# Shaping a minibinder's interface with an RNA methylase domain protein

Our target is the ribosomal RNA adenine methylase transferase N-terminal domain-containing protein from Chloroflexota.

Target sequence: MTKEIISNEKTIVVELGAGTGDITKSIINRGILPENLILVEINEDFCKILKQRFPKAQIYCEDAKTFFNKRIFNGKKINYIVSGLPFVAMSKAQKMEICELSFDNLSKNGVFFQITYFIKCSFPVEIINKKNLMKRLIGFTLLNVPPAFIWSIARRN

Starting minibinder: SPKSGYTPAQAARALALIRAAGREVRKGFRELIAEADGGDRRDLERLLRRFKRSSAAYIDAFVEANQ

Folding the sequences together gives this model.
Amino acid sequence: MTKEIISNEKTIVVELGAGTGDITKSIINRGILPENLILVEINEDFCKILKQRFPKAQIYCEDAKTFFNKRIFNGKKINYIVSGLPFVAMSKAQKMEICELSFDNLSKNGVFFQITYFIKCSFPVEIINKKNLMKRLIGFTLLNVPPAFIWSIARRN
Amino acid sequence: SPKSGYTPAQAARALALIRAAGREVRKGFRELIAEADGGDRRDLERLLRRFKRSSAAYIDAFVEANQ
């Protein structure tokens, strides 16, 4: 996942469902400036942990839909979205809306990374088809049981 | 993992679950590979080989920690 991130001082990353920040740490270790990192997490207790661990990051304690609808970052400026959202546990309507909003706010060459705990991609196929996107399994990690898998979803060309 | 505090029976059961999870992942890889073409197929085959090596090392470490 982070091997596919081209980082510089202006690279902006949004993490959806940041939890307590384990993936967040990996993003920073790949060279993303914490001040260019936006963390979205609905759980207030996790947000307190994120604020302690990553004080320079912008942290929004709200659901992903609300975050995008406030238009905190005008569309097309986000370079990468990293999602730890549990799409398999979400309603089809919820995940469709979040994925639509995500691509409305990604730059033309931006990439959406979905992290799953099973090998198949959880990103909605309906959005892939509608927006002519491409999905690719790019990696996995065995730090936990079960393994985590990383899918990249991006516009063609 | 370091010494786990598992009984021999608990360790054997955990190992069986780890092996079963690995089999399901390999099955999933094969299904993805069957659907893929060209460069995507080669990338998936590379990932599968990496998974086989990494999971074998994980299992070896688990066995050593519980013996």

Every structure and binding effect here is computed, and none has been measured.

## Helix 1 around the target's Ile119

We begin with two substitutions in the binder, Phe29→Leu and Arg50→Leu. Phe29, on helix 1, rests against the target's Ile119, Leu137 and Phe149, while Arg50, on helix 2, lies against the target's Phe140. Bottom line on this pair: far poorer predicted binding. The variant cannot be placed reliably on the target, so we have no new contacts to read. Either shorter side chain could be responsible.

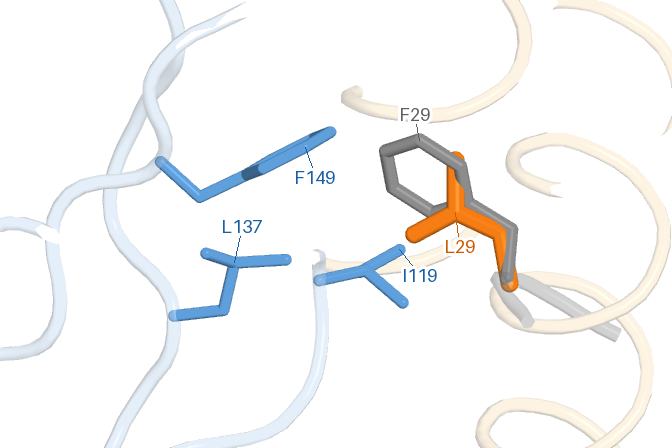
Phe29→Leu, overlaid on the earlier design's pose, with the old side chain gray, the new one orange, and the target's Ile119, Leu137 and Phe149 blue. Only one of the repeated predictions is pictured each time, with dashes for its possible hydrogen bonds; the description keeps to bonds found in a majority of the models.

Next come Gly28→Leu and Leu32→Phe. The binder's Gly28 only grazes the target's Ile119, and Leu32 sits against the target's Ile119 and Trp151. We try both, and modelled binding drops sharply. Again the binder's placement is uncertain. The added bulk may crowd this patch, though we can't say from which position.

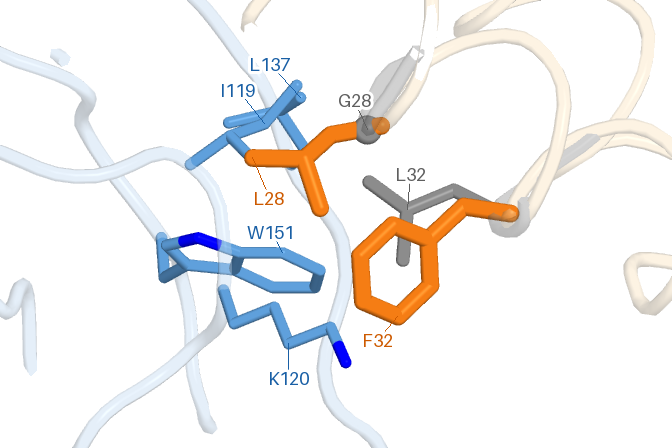
Gly28→Leu and Leu32→Phe, overlaid on the earlier pose, beside the target's Ile119, Lys120, Leu137 and Trp151.

Now take Phe29→Met and Arg50→Met, replacing the ring on the target's Ile119 patch and the arginine on its Phe140. Applied to the best design so far, still our starting one, the pair is predicted to disfavor binding. No dependable bound arrangement emerges. Methionine is flexible, but it may be a poor stand-in for the flat ring, the charged arginine, or both.

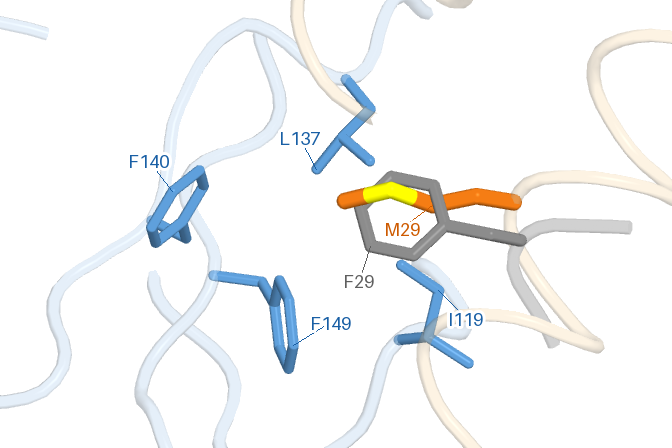
Phe29→Met among the target's Ile119, Leu137, Phe140 and Phe149.

## Along the target's strands

This round makes Asp40→Tyr on helix 2, where the aspartate forms a salt bridge with the target's Arg136. The bottom line: greatly improved predicted binding. Tyr40 lies against that arginine and hydrogen-bonds to the backbone of the target's Leu137, and the binder's Leu47 gains contact with the target's Gly139. A ring that both covers surface and offers a hydrogen bond probably outweighs the salt bridge. We carry Tyr40 forward.

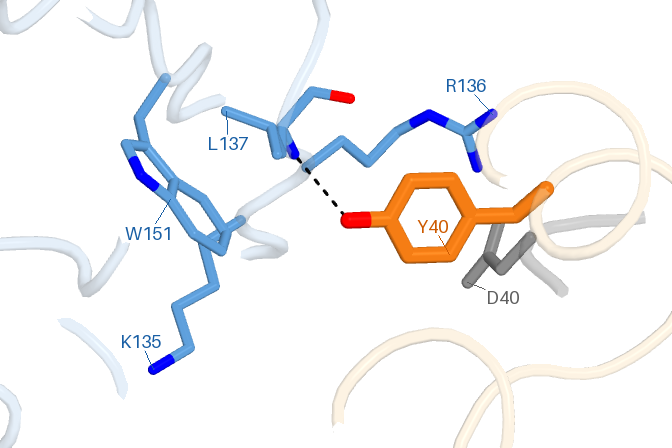
Asp40→Tyr beside the target's Lys135, Arg136, Leu137 and Trp151.

What about Phe29→Leu alone? In the best design so far, that ring touches the target's Ile119 and Leu137. We try it, and computed binding drops. Leu29 still meets the isoleucine but no longer reaches the target's Leu137, which suggests that this position needs reach as well as hydrophobicity. Phe29 stays.

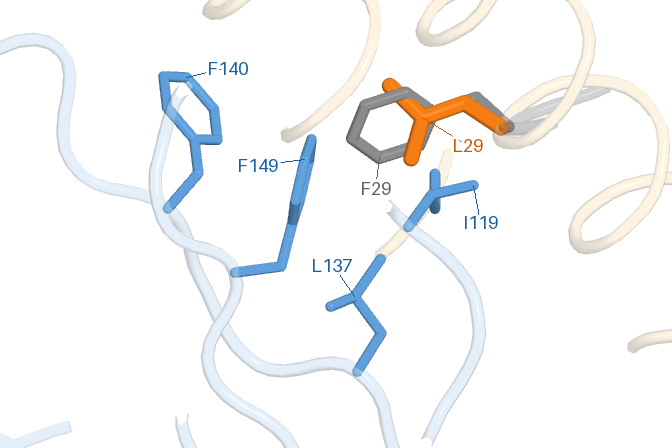
Phe29→Leu with the target's Ile119, Leu137, Phe140 and Phe149.

Next we pair Tyr40→Asp with Glu64→Ala. The tyrosine engages the target's Arg136 and Leu137, while the glutamate, far along helix 2, has no lasting contact with the target. Applied to the best design so far, these substitutions are expected to disfavor binding. Asp40 regains its salt bridge, the binder's Glu31 pairs with the target's Lys120, and Ala64 makes no stable contact. But the backbone hydrogen bond goes, as does the contact between the binder's Leu47 and the target's Gly139. Losing tyrosine is the likely cost, given its earlier effect alone.

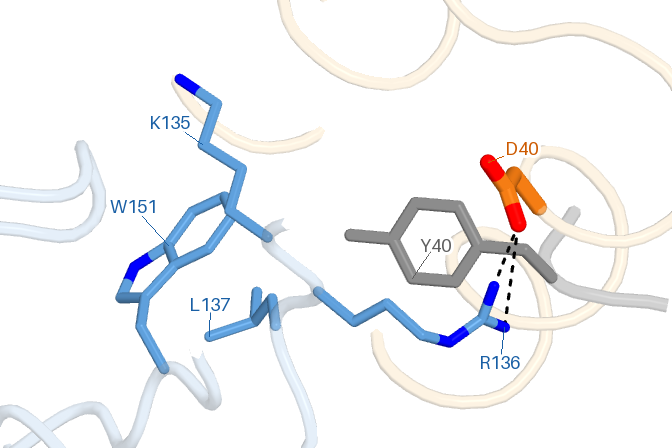
Tyr40→Asp near the target's Lys135, Arg136, Leu137 and Trp151.

In the middle of helix 2, Phe51→Met replaces a ring that leans on the target's Phe140 and Leu142. Bottom line here: poorer predicted binding. Met51 keeps the target's Phe140 but exchanges its Leu142 for its Phe149. A rigid ring may fill this space better than a flexible chain, and we keep the phenylalanine.

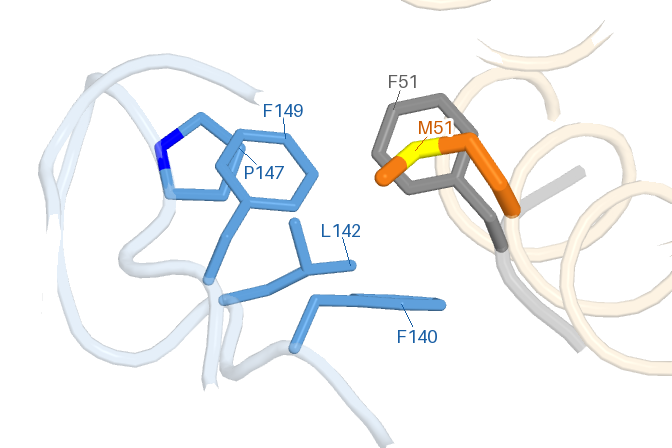
Phe51→Met among the target's Phe140, Leu142, Pro147 and Phe149.

## The target's Val145 loop and nearby Phe140

Move to helix 1 for Ala14→Arg and Ala21→Val. Neither alanine consistently touches the target. We try them together, and modelled binding rises. Arg14 hydrogen-bonds to the target's Asn144, and Val21 nestles against its Val145 and Pro146. The binder's Tyr58 also picks up the target's Leu142 and Asn144, with a hydrogen bond to the latter. Fuller coverage of the loop probably helps, though we can't divide the credit. Both substitutions go forward.

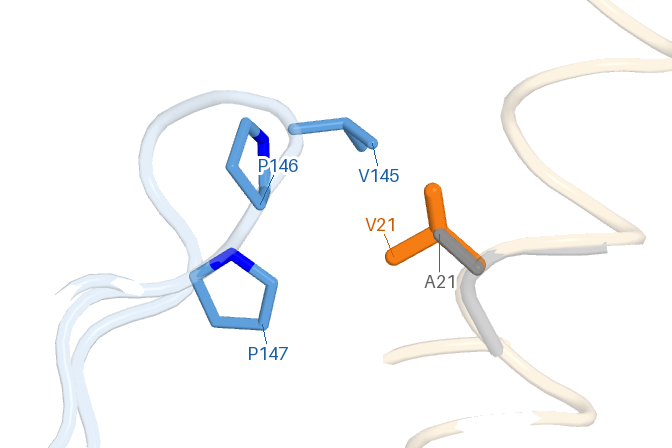
Ala21→Val beside the target's Val145, Pro146 and Pro147.

Ser54→Glu changes a small helix 2 residue that touches the target's Phe140. Applied to the best design so far, it is predicted to be roughly neutral for binding. Glu54 meets the same ring, while the binder's Tyr58 loses the target's Leu142. Glutamate's carbon stem may preserve the contact while its charge stays in water. We keep serine.

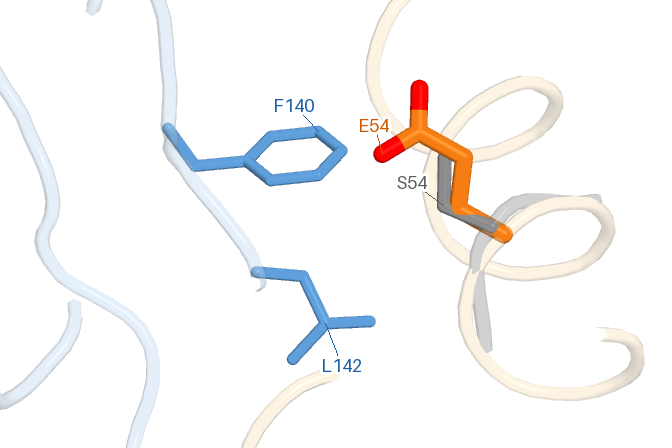
Ser54→Glu with the target's Phe140 and Leu142.

Back on helix 1, Gly22→Phe puts a large ring where glycine has no persistent target contact. Bottom line on this substitution: improved predicted binding. Phe22 settles against the target's Leu142 and Val145, while the binder's Arg14 and Tyr58 lose their hold on the target's Asn144, hydrogen bonds included. Burying the loop's hydrophobic side chains seems worth more than those bonds, and replacing glycine may also steady the helix. Phe22 goes forward.

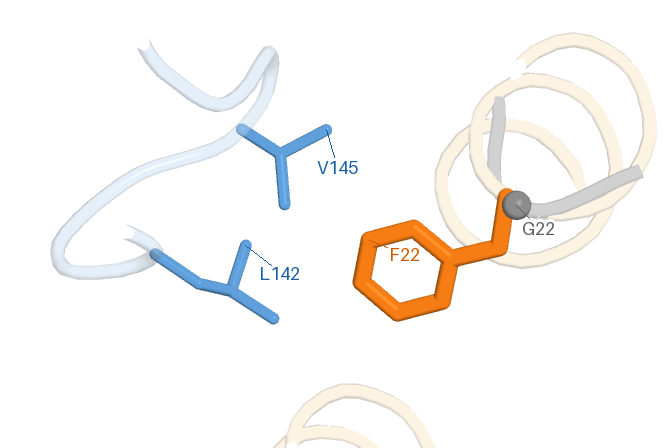
Gly22→Phe beside the target's Leu142 and Val145.

## The face of helix 2

Consider Leu47→Glu. This leucine stretches across the target's Leu137, Ile138, Gly139 and Phe140. We try glutamate, and computed binding holds about steady. Glu47 only brushes the target's Ile138, Gly139 and Phe140. Elsewhere, the binder's Leu32 gains the target's Leu137, and the binder's Glu31 loses its salt bridge. The contacts don't readily explain why giving up that packing costs so little. Leucine stays.

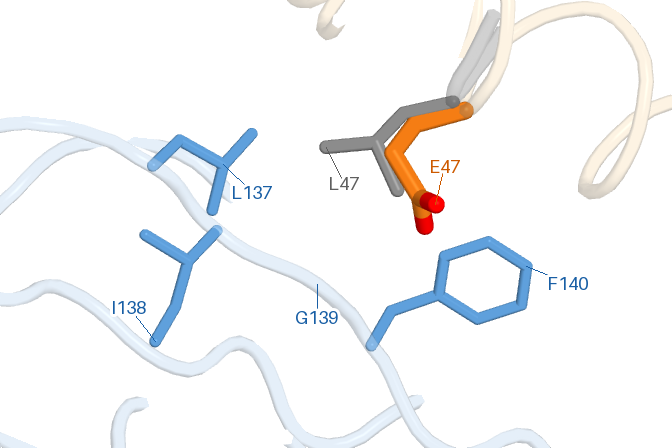
Leu47→Glu along the target's Leu137, Ile138, Gly139 and Phe140.

This round combines Ser54→Glu with Ile59→Thr. The serine touches the target's Phe140, and the isoleucine has no regular partner on the target. Applied to the best design so far, the pair is essentially neutral in the prediction. Glu54 keeps the serine's contact and Thr59 gains none, so the interface probably changes little. Neither is kept.

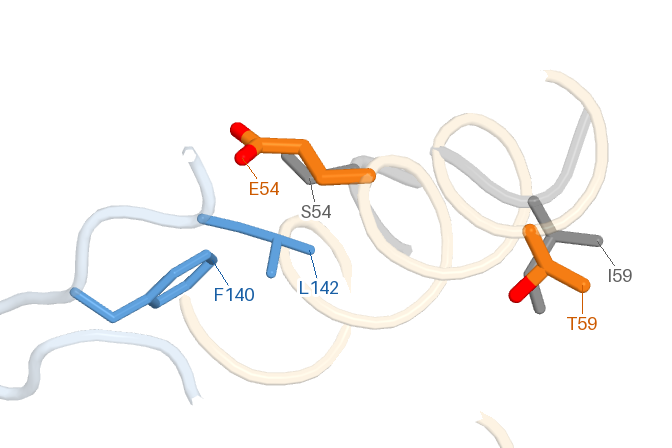
Ser54→Glu and Ile59→Thr, shown with the target's Phe140 and Leu142.

## Around the target's Leu137 and Trp151

Now we make Phe29→Gln and Leu32→Ala. Both original residues touch the target's Ile119, with the phenylalanine also reaching its Leu137 and the leucine its Trp151. The bottom line: poorer modelled binding. Gln29 just skims the target's Ile119, and Ala32 has no lasting contact. The binder's Glu31 loses its salt bridge, although its Phe51 gains the target's Pro147. Uncovering the hydrophobic patch is the likely penalty, and we leave this pair behind.

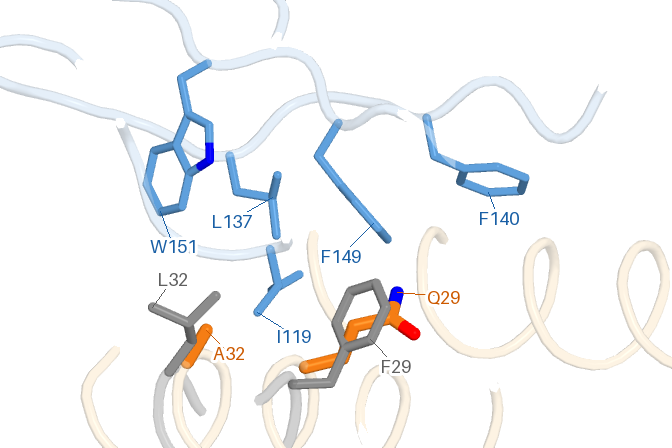
Phe29→Gln and Leu32→Ala with the target's Ile119, Leu137, Phe140, Phe149 and Trp151.

Next, rings replace rings: Phe22→Tyr and Tyr40→Trp. Phe22 covers the target's Leu142 and Val145, and Tyr40 engages the target's Arg136 and the backbone of its Leu137. We try the pair, and predicted binding drops steeply. Tyr22 shifts to the target's Pro147, while the binder's Phe51 picks up the target's Leu142. Trp40 touches the target's Arg136, Leu137 and Trp151 but lacks the backbone hydrogen bond. That loss could be responsible, as could a hydroxyl unsuited to the hydrophobic loop surface. Neither substitution stays.

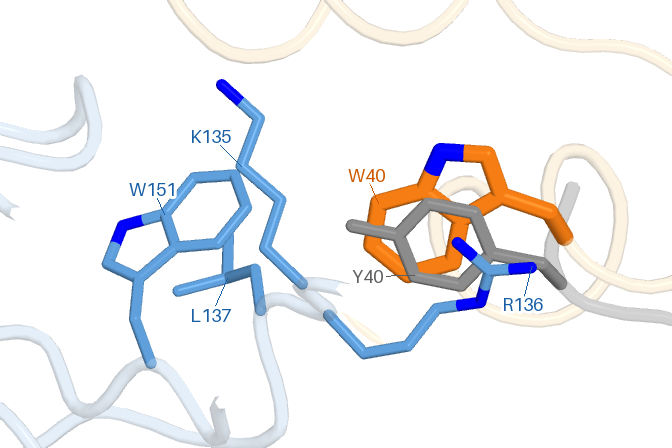
Tyr40→Trp beside the target's Lys135, Arg136, Leu137 and Trp151.

## From the target's Phe140 to Val145

Here Tyr6→Leu accompanies Ser54→Glu. Tyr6 sits in a binder loop without sustained target contact, and Ser54 touches the target's Phe140. Applied to the best design so far, they are expected to leave binding about the same. Leu6 remains unengaged, Glu54 keeps the target's Phe140, and the binder's Phe29 now touches that ring too. Both positions appear tolerant of these changes, which are not carried forward.

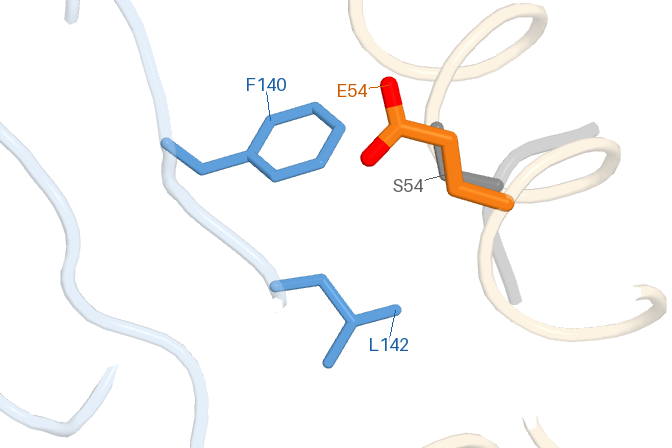
Ser54→Glu next to the target's Phe140 and Leu142.

Ile18→Glu changes a helix 1 residue resting on the target's Val145. Bottom line on this one: predicted binding is essentially unaffected. Glu18 still touches that valine, and the binder's Phe51 gains the target's Pro147. Perhaps glutamate's carbon stem is enough for this contact. We retain isoleucine.

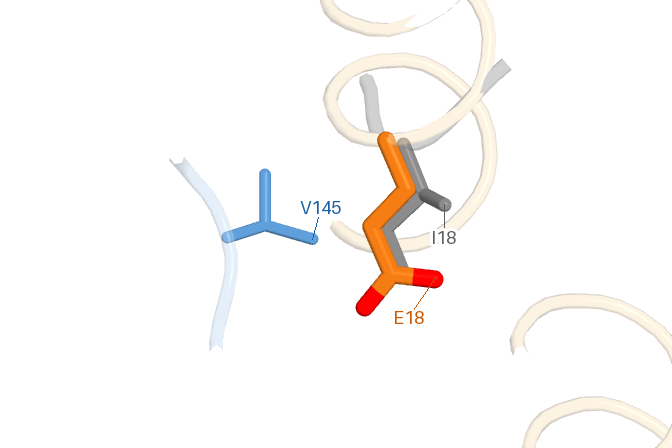
Ile18→Glu beside the target's Val145.

Now take Arg14→Phe with Tyr58→Asn. The binder's Arg14 at this point only grazes the target's Val145, while Tyr58 lies against the target's Leu142 and Val145. We try both, and computed binding drops. Phe14 finds no stable contact and Asn58 scarcely reaches the loop, although the binder's Phe29 and Phe51 gain the target's Phe149 and Pro147, respectively. Losing the tyrosine's cover is a plausible cause, but this round doesn't isolate it.

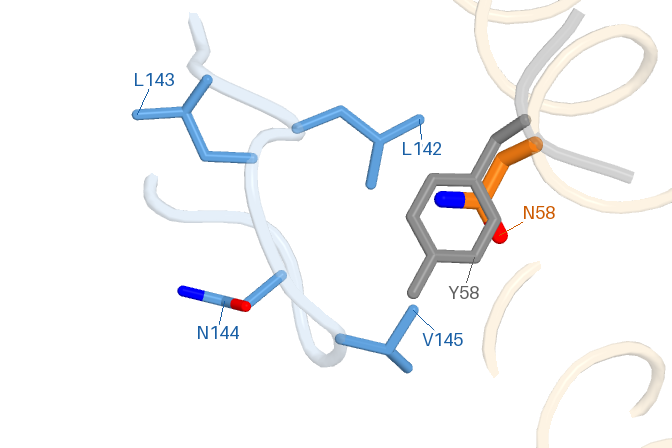
Tyr58→Asn with the target's Leu142, Leu143, Asn144 and Val145.

## The whole interface

The best design overall carries Ala14→Arg, Ala21→Val, Gly22→Phe and Asp40→Tyr. It is predicted to bind far better than the start, with a confidently modelled interface.

Final sequence: SPKSGYTPAQAARRLALIRAVFREVRKGFRELIAEADGGYRRDLERLLRRFKRSSAAYIDAFVEANQ

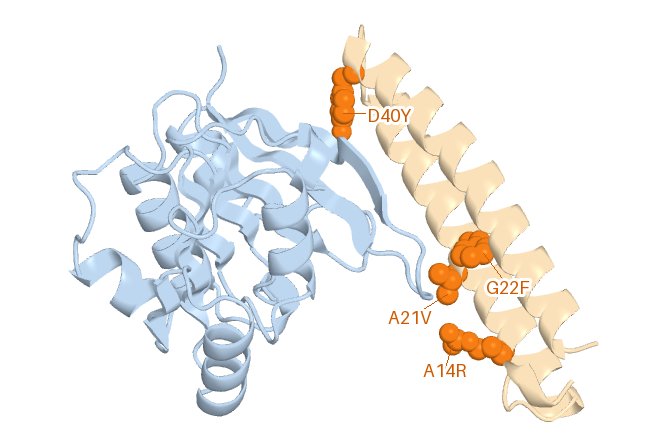
The final complex, with the target pale blue, the binder pale orange, and side chains that differ from the start as orange spheres.

So what does this target want? The predictions favor well-placed aromatic rings on the binder. Tyrosine at 40 covers the target's Arg136 and bonds to the backbone of its Leu137. Phenylalanine at 29 covers the target's Ile119 and Leu137, at 51 its Phe140, and at 22 its Leu142 and Val145. Each of these choices is supported by a single substitution.

With less certainty, because they change only in pairs, the predictions favor the binder's Leu32, its Tyr58, and its Val21 together with Arg14. The binder's Val25, Leu44 and Arg50 add modelled packing, and its Glu31 and Asp43 form salt bridges with the target's Lys120 and Arg136, though none is tested alone. Binder positions 18, 47 and 54 each accept glutamate with little predicted change.

The predictions argue against replacing the binder's rings at 29 and 51 with smaller or more flexible side chains. They also give us no reason to add bulk indiscriminately: the binder's Leu28 with Phe32, and Tyr22 with Trp40, both fare far worse. What they favor is hydrophobic cover sized to each patch, along with a hydrogen bond to the target's strand backbone.